Designing a Minibinder Against a GFA Family Protein

The target was a GFA family protein from Alphaproteobacteria, possibly a single domain of it. Its binding site combined largely hydrophobic strands with neighboring loops, including the C-terminal tail.

Target sequence: MSKIEGGCLCGSIRYTSDTDPVMVVNCYCENCRKNSGSTHSFNLGMPFGSVTVTGDTIATYVDTTGASGQPFNRHFCSNCGTHFRSEGPAYEGIEMIKGGTLDNPEPFAPVAHIWCEQKLSWVSVPEGAPTFPRNPQ

Starting binder, 69 residues: QHHRSDEARRRAALRIALRWNLQIAIRMLEQRAERGDVDPEEAEADRRFMRRLRRMMRAVDELFLKLNQ

Folding the sequences together gives this model.
Amino acid sequence: MSKIEGGCLCGSIRYTSDTDPVMVVNCYCENCRKNSGSTHSFNLGMPFGSVTVTGDTIATYVDTTGASGQPFNRHFCSNCGTHFRSEGPAYEGIEMIKGGTLDNPEPFAPVAHIWCEQKLSWVSVPEGAPTFPRNPQ
Amino acid sequence: QHHRSDEARRRAALRIALRWNLQIAIRMLEQRAERGDVDPEEAEADRRFMRRLRRMMRAVDELFLKLNQ
Repeated sequence: MSKIEGGCLCGSIRYTSDTDPVMVVNCYCENCRKNSGSTHSFNLGMPFGSVTVTGDTIATYVDTTGASGQPFNRHFCSNCGTHFRSEGPAYEGIEMIKGGTLDNPEPFAPVAHIWCEQKLSWVSVPEGAPTFPRNPQ
Repeated sequence: QHHRSDEARRRAALRIALRWNLQIAIRMLEQRAERGDVDPEEAEADRRFMRRLRRMMRAVDELFLKLNQ
């Protein structure tokens, strides 16, 4: 019953949801690394349409550089640059919230780690946590 | 606004969620075996359980194929 609330760094974009995530994962692929400017992305998989977003600064980068070649829409704040949401056909019916943009991310620990074949060698995954070389099949 | 497209999106989300959670469970059992954390009897029980989980995953796929007809 943890609340989903968050937004971009500057506050121009806010989001809320009354729906629990259907998955929480860390992704270590190169595209997620570059998009986040971090060693990985931390994602809450939300049912598509379950997140209410407000703000005038929502912008989208259509990423076609992934292995599938299919578009993946990466949403960000045009004022401060914060990426907060991604969605595309690879995750039909799901929109991924960047968990680092939550006001209170503590309750949403990842249950799995994907694209570990591209993980930087000096980044640790919790002992015993499920890891996948790529997406679960 | 028509709710049929919303229902299809909900079904797609549920299918992904069910499949990923079954695969996560399978992966946890595989990793336990790789670490050597189980004796032969436990390993055999885990293999039986993974076969059941894989059958459930196929059943999920069949169910959602029928619902989309």

The binder initially docked through its first helix. Binder Trp20 lay among hydrophobic target residues, with Ile16 against the target's Tyr91 and Glu92 on one side, and Gln23, Arg27 and Gln31 along the target's tail on the other.

All structures and substitution effects came from computational prediction, not measurement. Every substitution was made in the binder, and each mutant was compared with the current lead, the best design up to that point.

1. Ala13Met, Ala17Arg and Arg27Glu together were predicted to be very harmful. The alanines had rested on target Gly93 and Val22, respectively, while Arg27 had lain along target Pro130, Thr131 and Phe132, hydrogen bonding to the Thr131 backbone. The mutant could not be placed reliably, so crowding and the loss of arginine's contacts were only possible explanations.

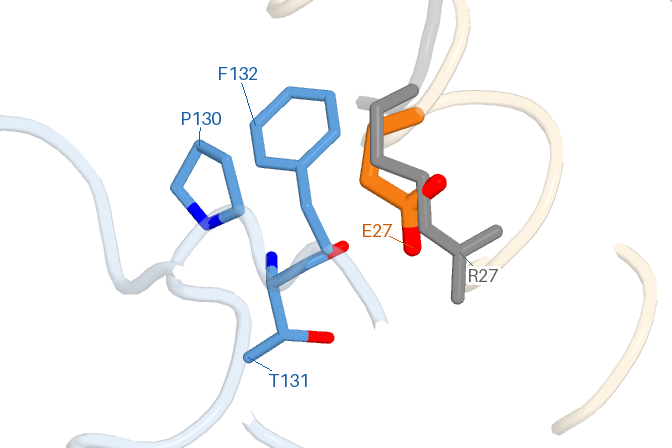
Arg27Glu beside target Pro130, Thr131 and Phe132, with the old side chain gray, the new one orange and target residues blue. Only one of the repeated predictions is pictured each time, with dashes for its possible hydrogen bonds; the text follows the consensus of the predictions, so the two can differ.

2. Arg27Gly with Arg35Val was disfavored by the calculation, and no dependable binding geometry emerged. Arg35 had only grazed target Gly128, so the likelier cause was glycine, which has no side chain to reach the tail and tends to destabilize helices.

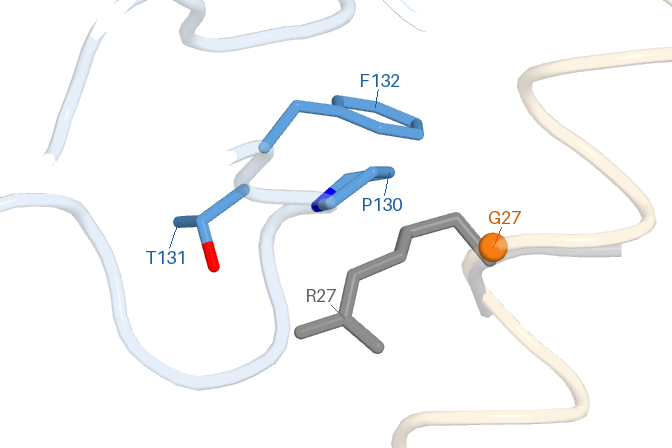
Arg27Gly with target Pro130, Thr131 and Phe132.

3. Ala17Leu, Trp20Lys and Arg27Gly were expected to hurt badly. Trp20 had contacted target Met23, Val25, Tyr91, Ile114 and Pro136, a nonpolar patch ill suited to charged lysine. Leucine also added bulk where alanine had met target Val22, and Arg27 was gone. With the docking uncertain, these effects could not be separated.

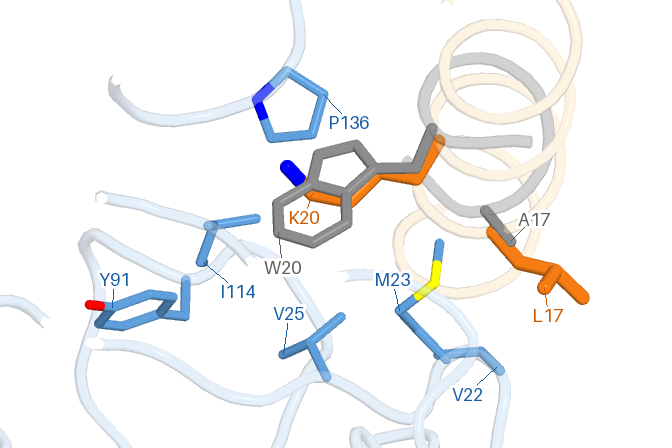
Trp20Lys and Ala17Leu with target Val22, Met23, Val25, Tyr91, Ile114 and Pro136.

4. Asp6Ala with Met57Leu was predicted to be beneficial, and this mutant became the current lead. Position 6 made no consistent target contact before or after, and Leu57, on the second helix, gained only a glancing touch with target Gln137. The contacts did not explain the gain.

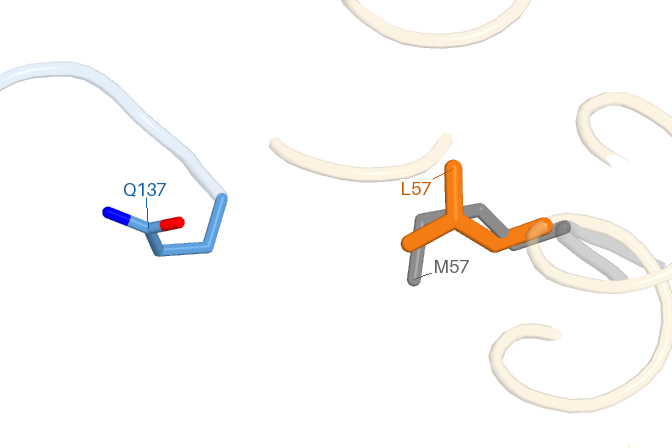
Met57Leu near target Gln137.

5. The calculation favored Ile16Phe, which was carried forward with the previous pair. In the preceding lead, isoleucine had rested on target Ile94, whereas phenylalanine reached Met23 and Tyr91 as well. The broader aromatic side chain probably filled this hydrophobic patch better, and as the only change it could take the credit.

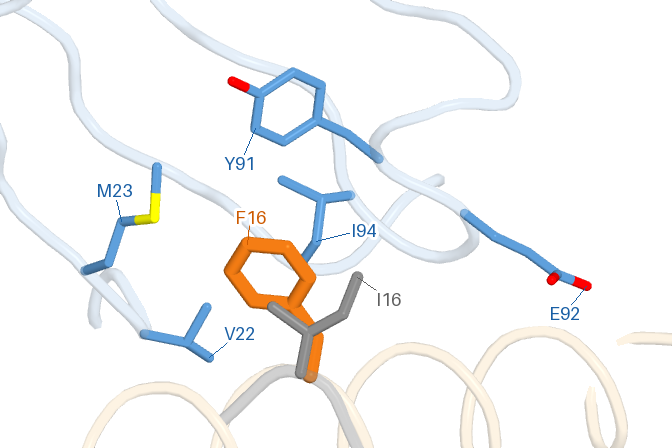
Ile16Phe among target Met23, Tyr91 and Ile94.

6. Phe16Met, Gln23Ile and Arg27Ser were predicted to be strongly deleterious. Met16 lost target Met23, and Ile23 traded a hydrogen bond to the target Gln137 backbone for contact with Phe132. Ser27 kept only target Phe132, and both it and binder Gln31 lacked the earlier hydrogen bonds to target Thr131. The hold on both the strands and the tail appeared to suffer.

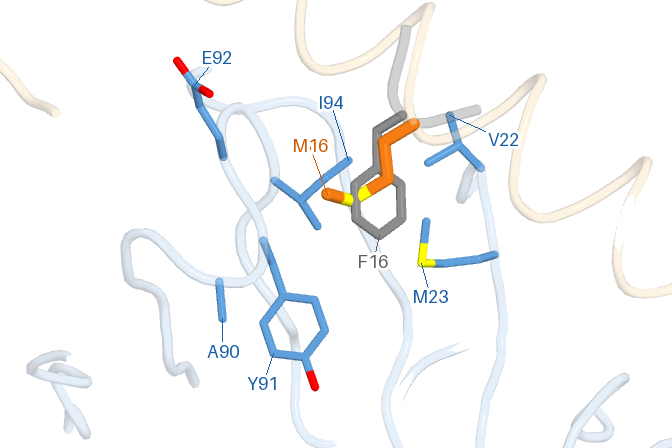
Phe16Met beside target Met23, Tyr91 and Ile94.

7. Arg9Ile with Gln31Trp was heavily disfavored by the calculation. Position 9 stayed against target Phe48. Trp31 lay on target Gly128, Ala129 and Pro130 but lacked glutamine's hydrogen bonds to Thr131 and the Ala129 backbone. Added bulk seemed a poor replacement for those polar contacts, though losing Arg9 may also have mattered.

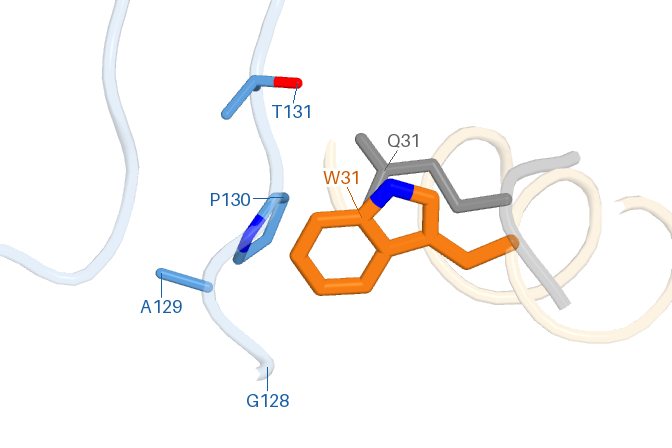
Gln31Trp with target Gly128, Ala129, Pro130 and Thr131.

8. Ala13Trp was expected to hurt. In the current lead alanine sat against target Pro47, and tryptophan touched Val22 and Gly93 too. Wider contact was therefore no guarantee of improvement, perhaps because the helix passed too close to the target here to accommodate a large ring comfortably.

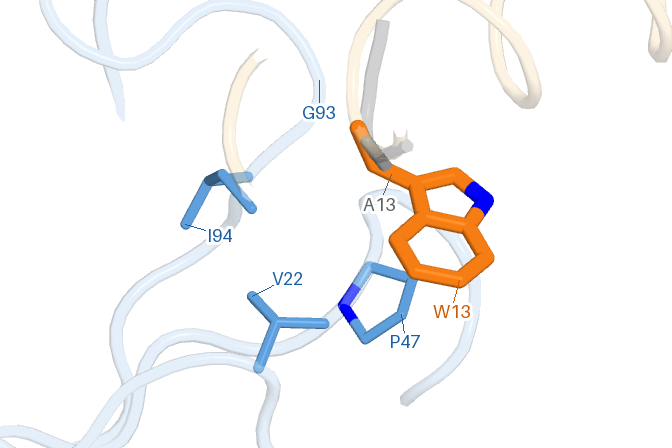
Ala13Trp near target Val22, Pro47 and Gly93.

9. Ala12Lys with Arg27Tyr was predicted to be severely harmful. Ala12 had adjoined target Glu92, which might seem a good partner for lysine, but the calculation found no trustworthy complex. A rigid tyrosine may have failed to reproduce the flexible arginine's packing and hydrogen bonding along the tail.

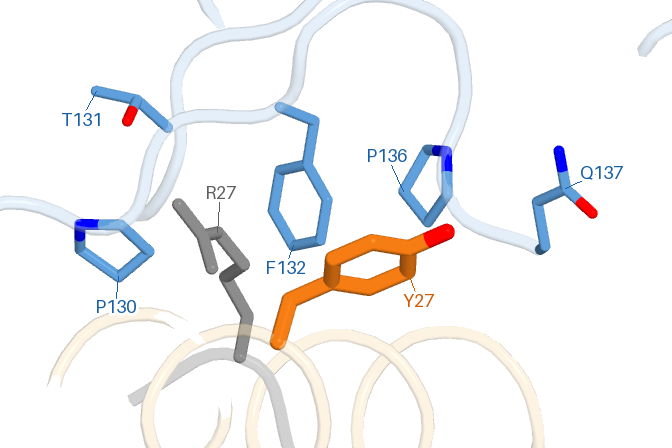
Arg27Tyr with target Pro130, Thr131, Phe132, Pro136 and Gln137.

10. The calculation strongly disfavored Phe16Tyr, Arg27Lys and Leu57Pro together. Tyr16 lost target Ile94. Lys27 kept the positive charge and contact with target Pro130 and Phe132, but neither it nor binder Gln31 bonded to the target Thr131 backbone. Proline may also have disrupted the second helix. A new salt bridge between binder Arg15 and target Glu92 did not compensate.

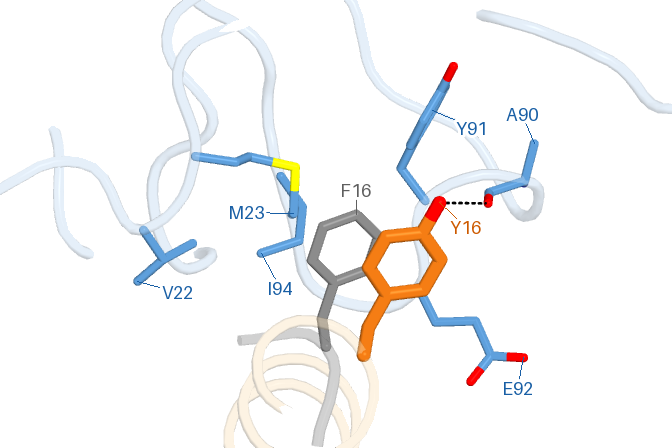
Phe16Tyr among target Met23, Tyr91, Glu92 and Ile94.

11. Gln23Ile alone was predicted to be neutral, leaving the current lead in place. Isoleucine still touched target Pro136 and Gln137 and added Phe132, which plausibly offset the lost hydrogen bond to the Gln137 backbone. This suggested that mutant 6 had suffered mainly from its other substitutions.

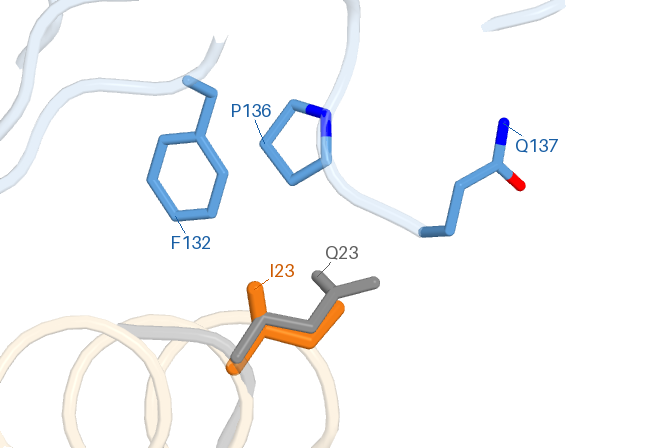
Gln23Ile beside target Phe132, Pro136 and Gln137.

12. Trp20Phe with Ile24Val was predicted to be harmless but brought no gain and was not kept. Phe20 retained target Met23, Val25 and Ala112, exchanging Pro136 for Val111, while Val24 preserved contact with target Pro130 and Phe132. Both positions apparently tolerated a smaller side chain that remained hydrophobic.

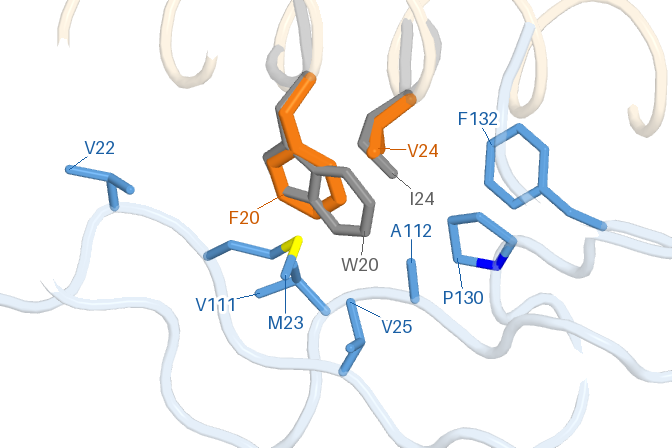
Trp20Phe and Ile24Val with target Met23, Val25, Val111, Ala112, Pro130 and Phe132.

13. Glu7Ala was expected neither to help nor to hurt, and was not retained. Neither side chain engaged the target consistently, as would fit a position outside the interface.

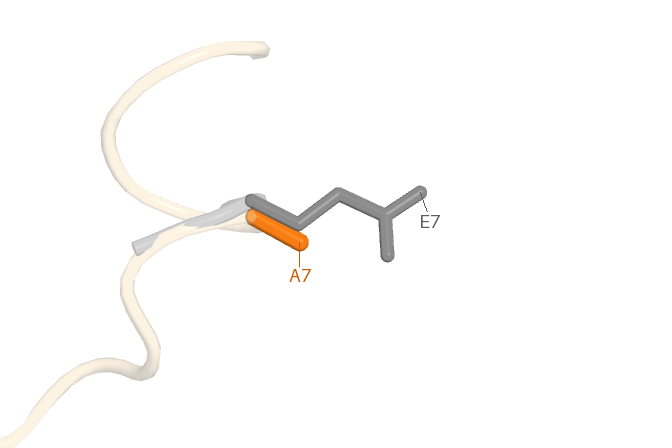
Glu7Ala, with no target residue near enough to be drawn.

14. Ala13His with Arg27Tyr was predicted to be highly deleterious, and the binder's placement became uncertain. Histidine enlarged the side chain that had faced target Pro47, as in mutant 8, while tyrosine replaced the arginine bonded to target Thr131. Either or both could have been responsible.

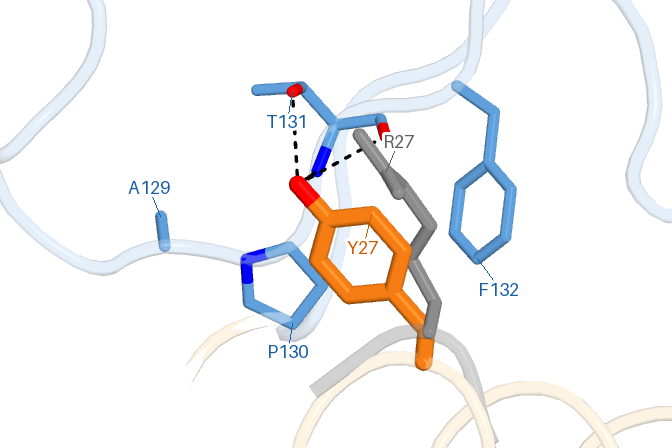
Arg27Tyr near target Ala129, Pro130, Thr131 and Phe132.

15. The calculation neither favored nor disfavored Phe16Trp, so phenylalanine stayed. Tryptophan covered the same target residues, Met23, Tyr91 and Ile94, and added a hydrogen bond to the Glu92 backbone. The patch seemed to have room for a larger ring, but the extra bond brought no evident benefit.

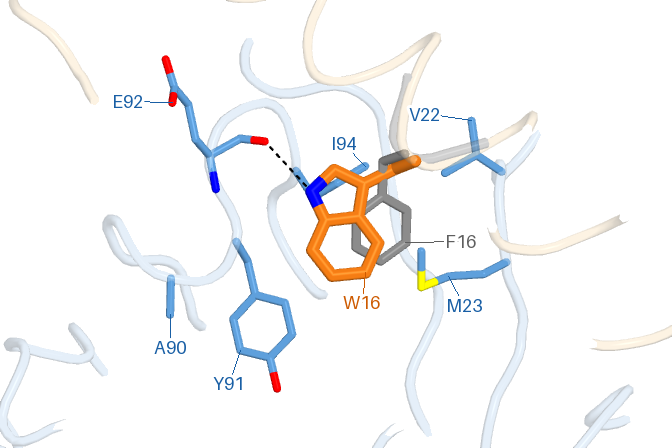
Phe16Trp with target Met23, Tyr91, Glu92 and Ile94.

16. Arg4Tyr, Phe16Tyr and Gln23Ile were predicted to be harmful in combination. Tyr4 only brushed target Glu92, with which arginine had formed a salt bridge, and Tyr16 lost target Tyr91. Ile23 made the same contacts as in the neutral mutant 11, so the missing charge pair or the added hydroxyl at position 16 was the more probable cause.

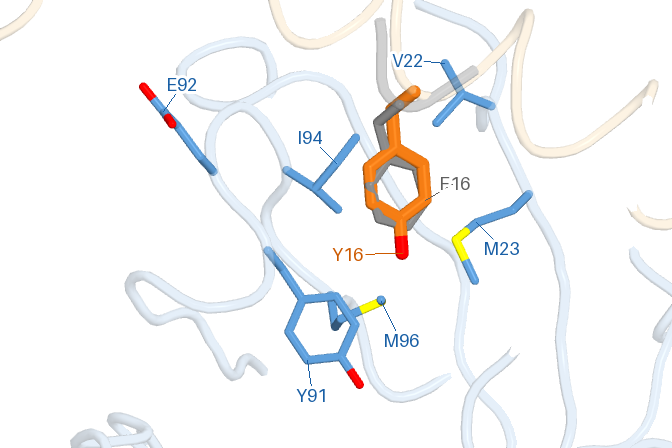
Phe16Tyr beside target Met23, Tyr91, Ile94 and Met96.

17. Phe16His, Asn21Pro and Gln23Ile together were predicted to be helpful, and all were kept. His16 retained target Met23 and Ile94, lost Tyr91 and hydrogen bonded to the Glu92 backbone. Ile23 lay against target Phe132 and Pro136. Position 21 had no persistent target contact either way, but proline can bend a helix, which might explain why binder Ala6 now reached target Phe48 and binder Ala13 reached target Gly93. No substitution could be credited individually, particularly as Gln23Ile alone, and a similar hydrogen bond in mutant 15, had brought no gain.

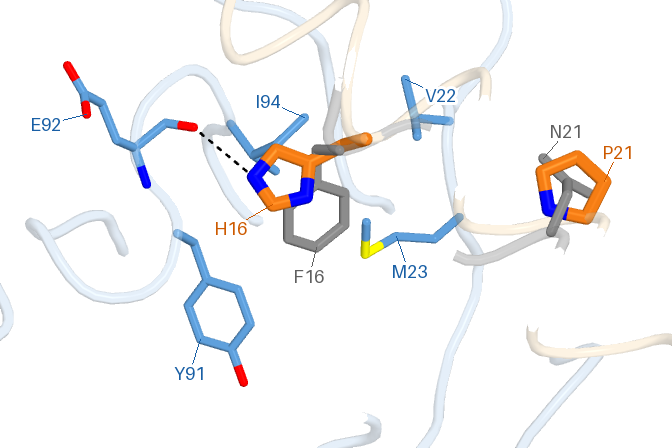
Phe16His and Asn21Pro with target Met23, Tyr91, Glu92 and Ile94.

Mutant 17 was the best design overall, carrying Asp6Ala, Ile16His, Asn21Pro, Gln23Ile and Met57Leu. The calculation favored it greatly over the starting binder, and its interface was predicted with confidence.

Final binder: QHHRSAEARRRAALRHALRWPLIIAIRMLEQRAERGDVDPEEAEADRRFMRRLRRMLRAVDELFLKLNQ

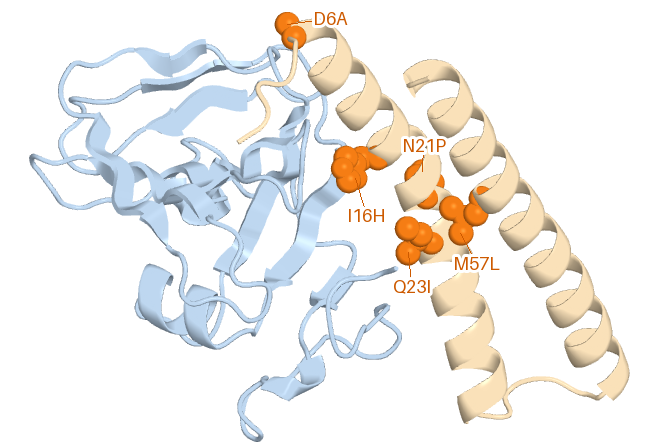
The final complex, with the target pale blue, the binder pale orange and side chains that differ from the start as orange spheres.

Overall, the predictions favored a helix with a largely hydrophobic center and polar anchors toward each end. At binder position 16 they favored a ring against target Met23 and Ile94: phenylalanine, tryptophan or, in the final combination, histidine. Tyrosine and methionine there appeared only in disfavored combinations. Position 20 accepted tryptophan or phenylalanine over target Met23, Val25 and Ala112. Along the target's tail, position 24 accepted isoleucine or valine, and position 23 glutamine or isoleucine.

The favored anchors were binder Arg27 and Gln31, hydrogen bonding to the tail around target Thr131, and possibly binder Arg4, paired with target Glu92. Every mutant lacking Arg27 was disfavored, even with lysine in its place, although that position was never changed alone. The predictions argued against bulk at position 13 and, less directly, against charge at position 20 or giving up the hydrogen bonds at positions 27 and 31 for nonpolar contact.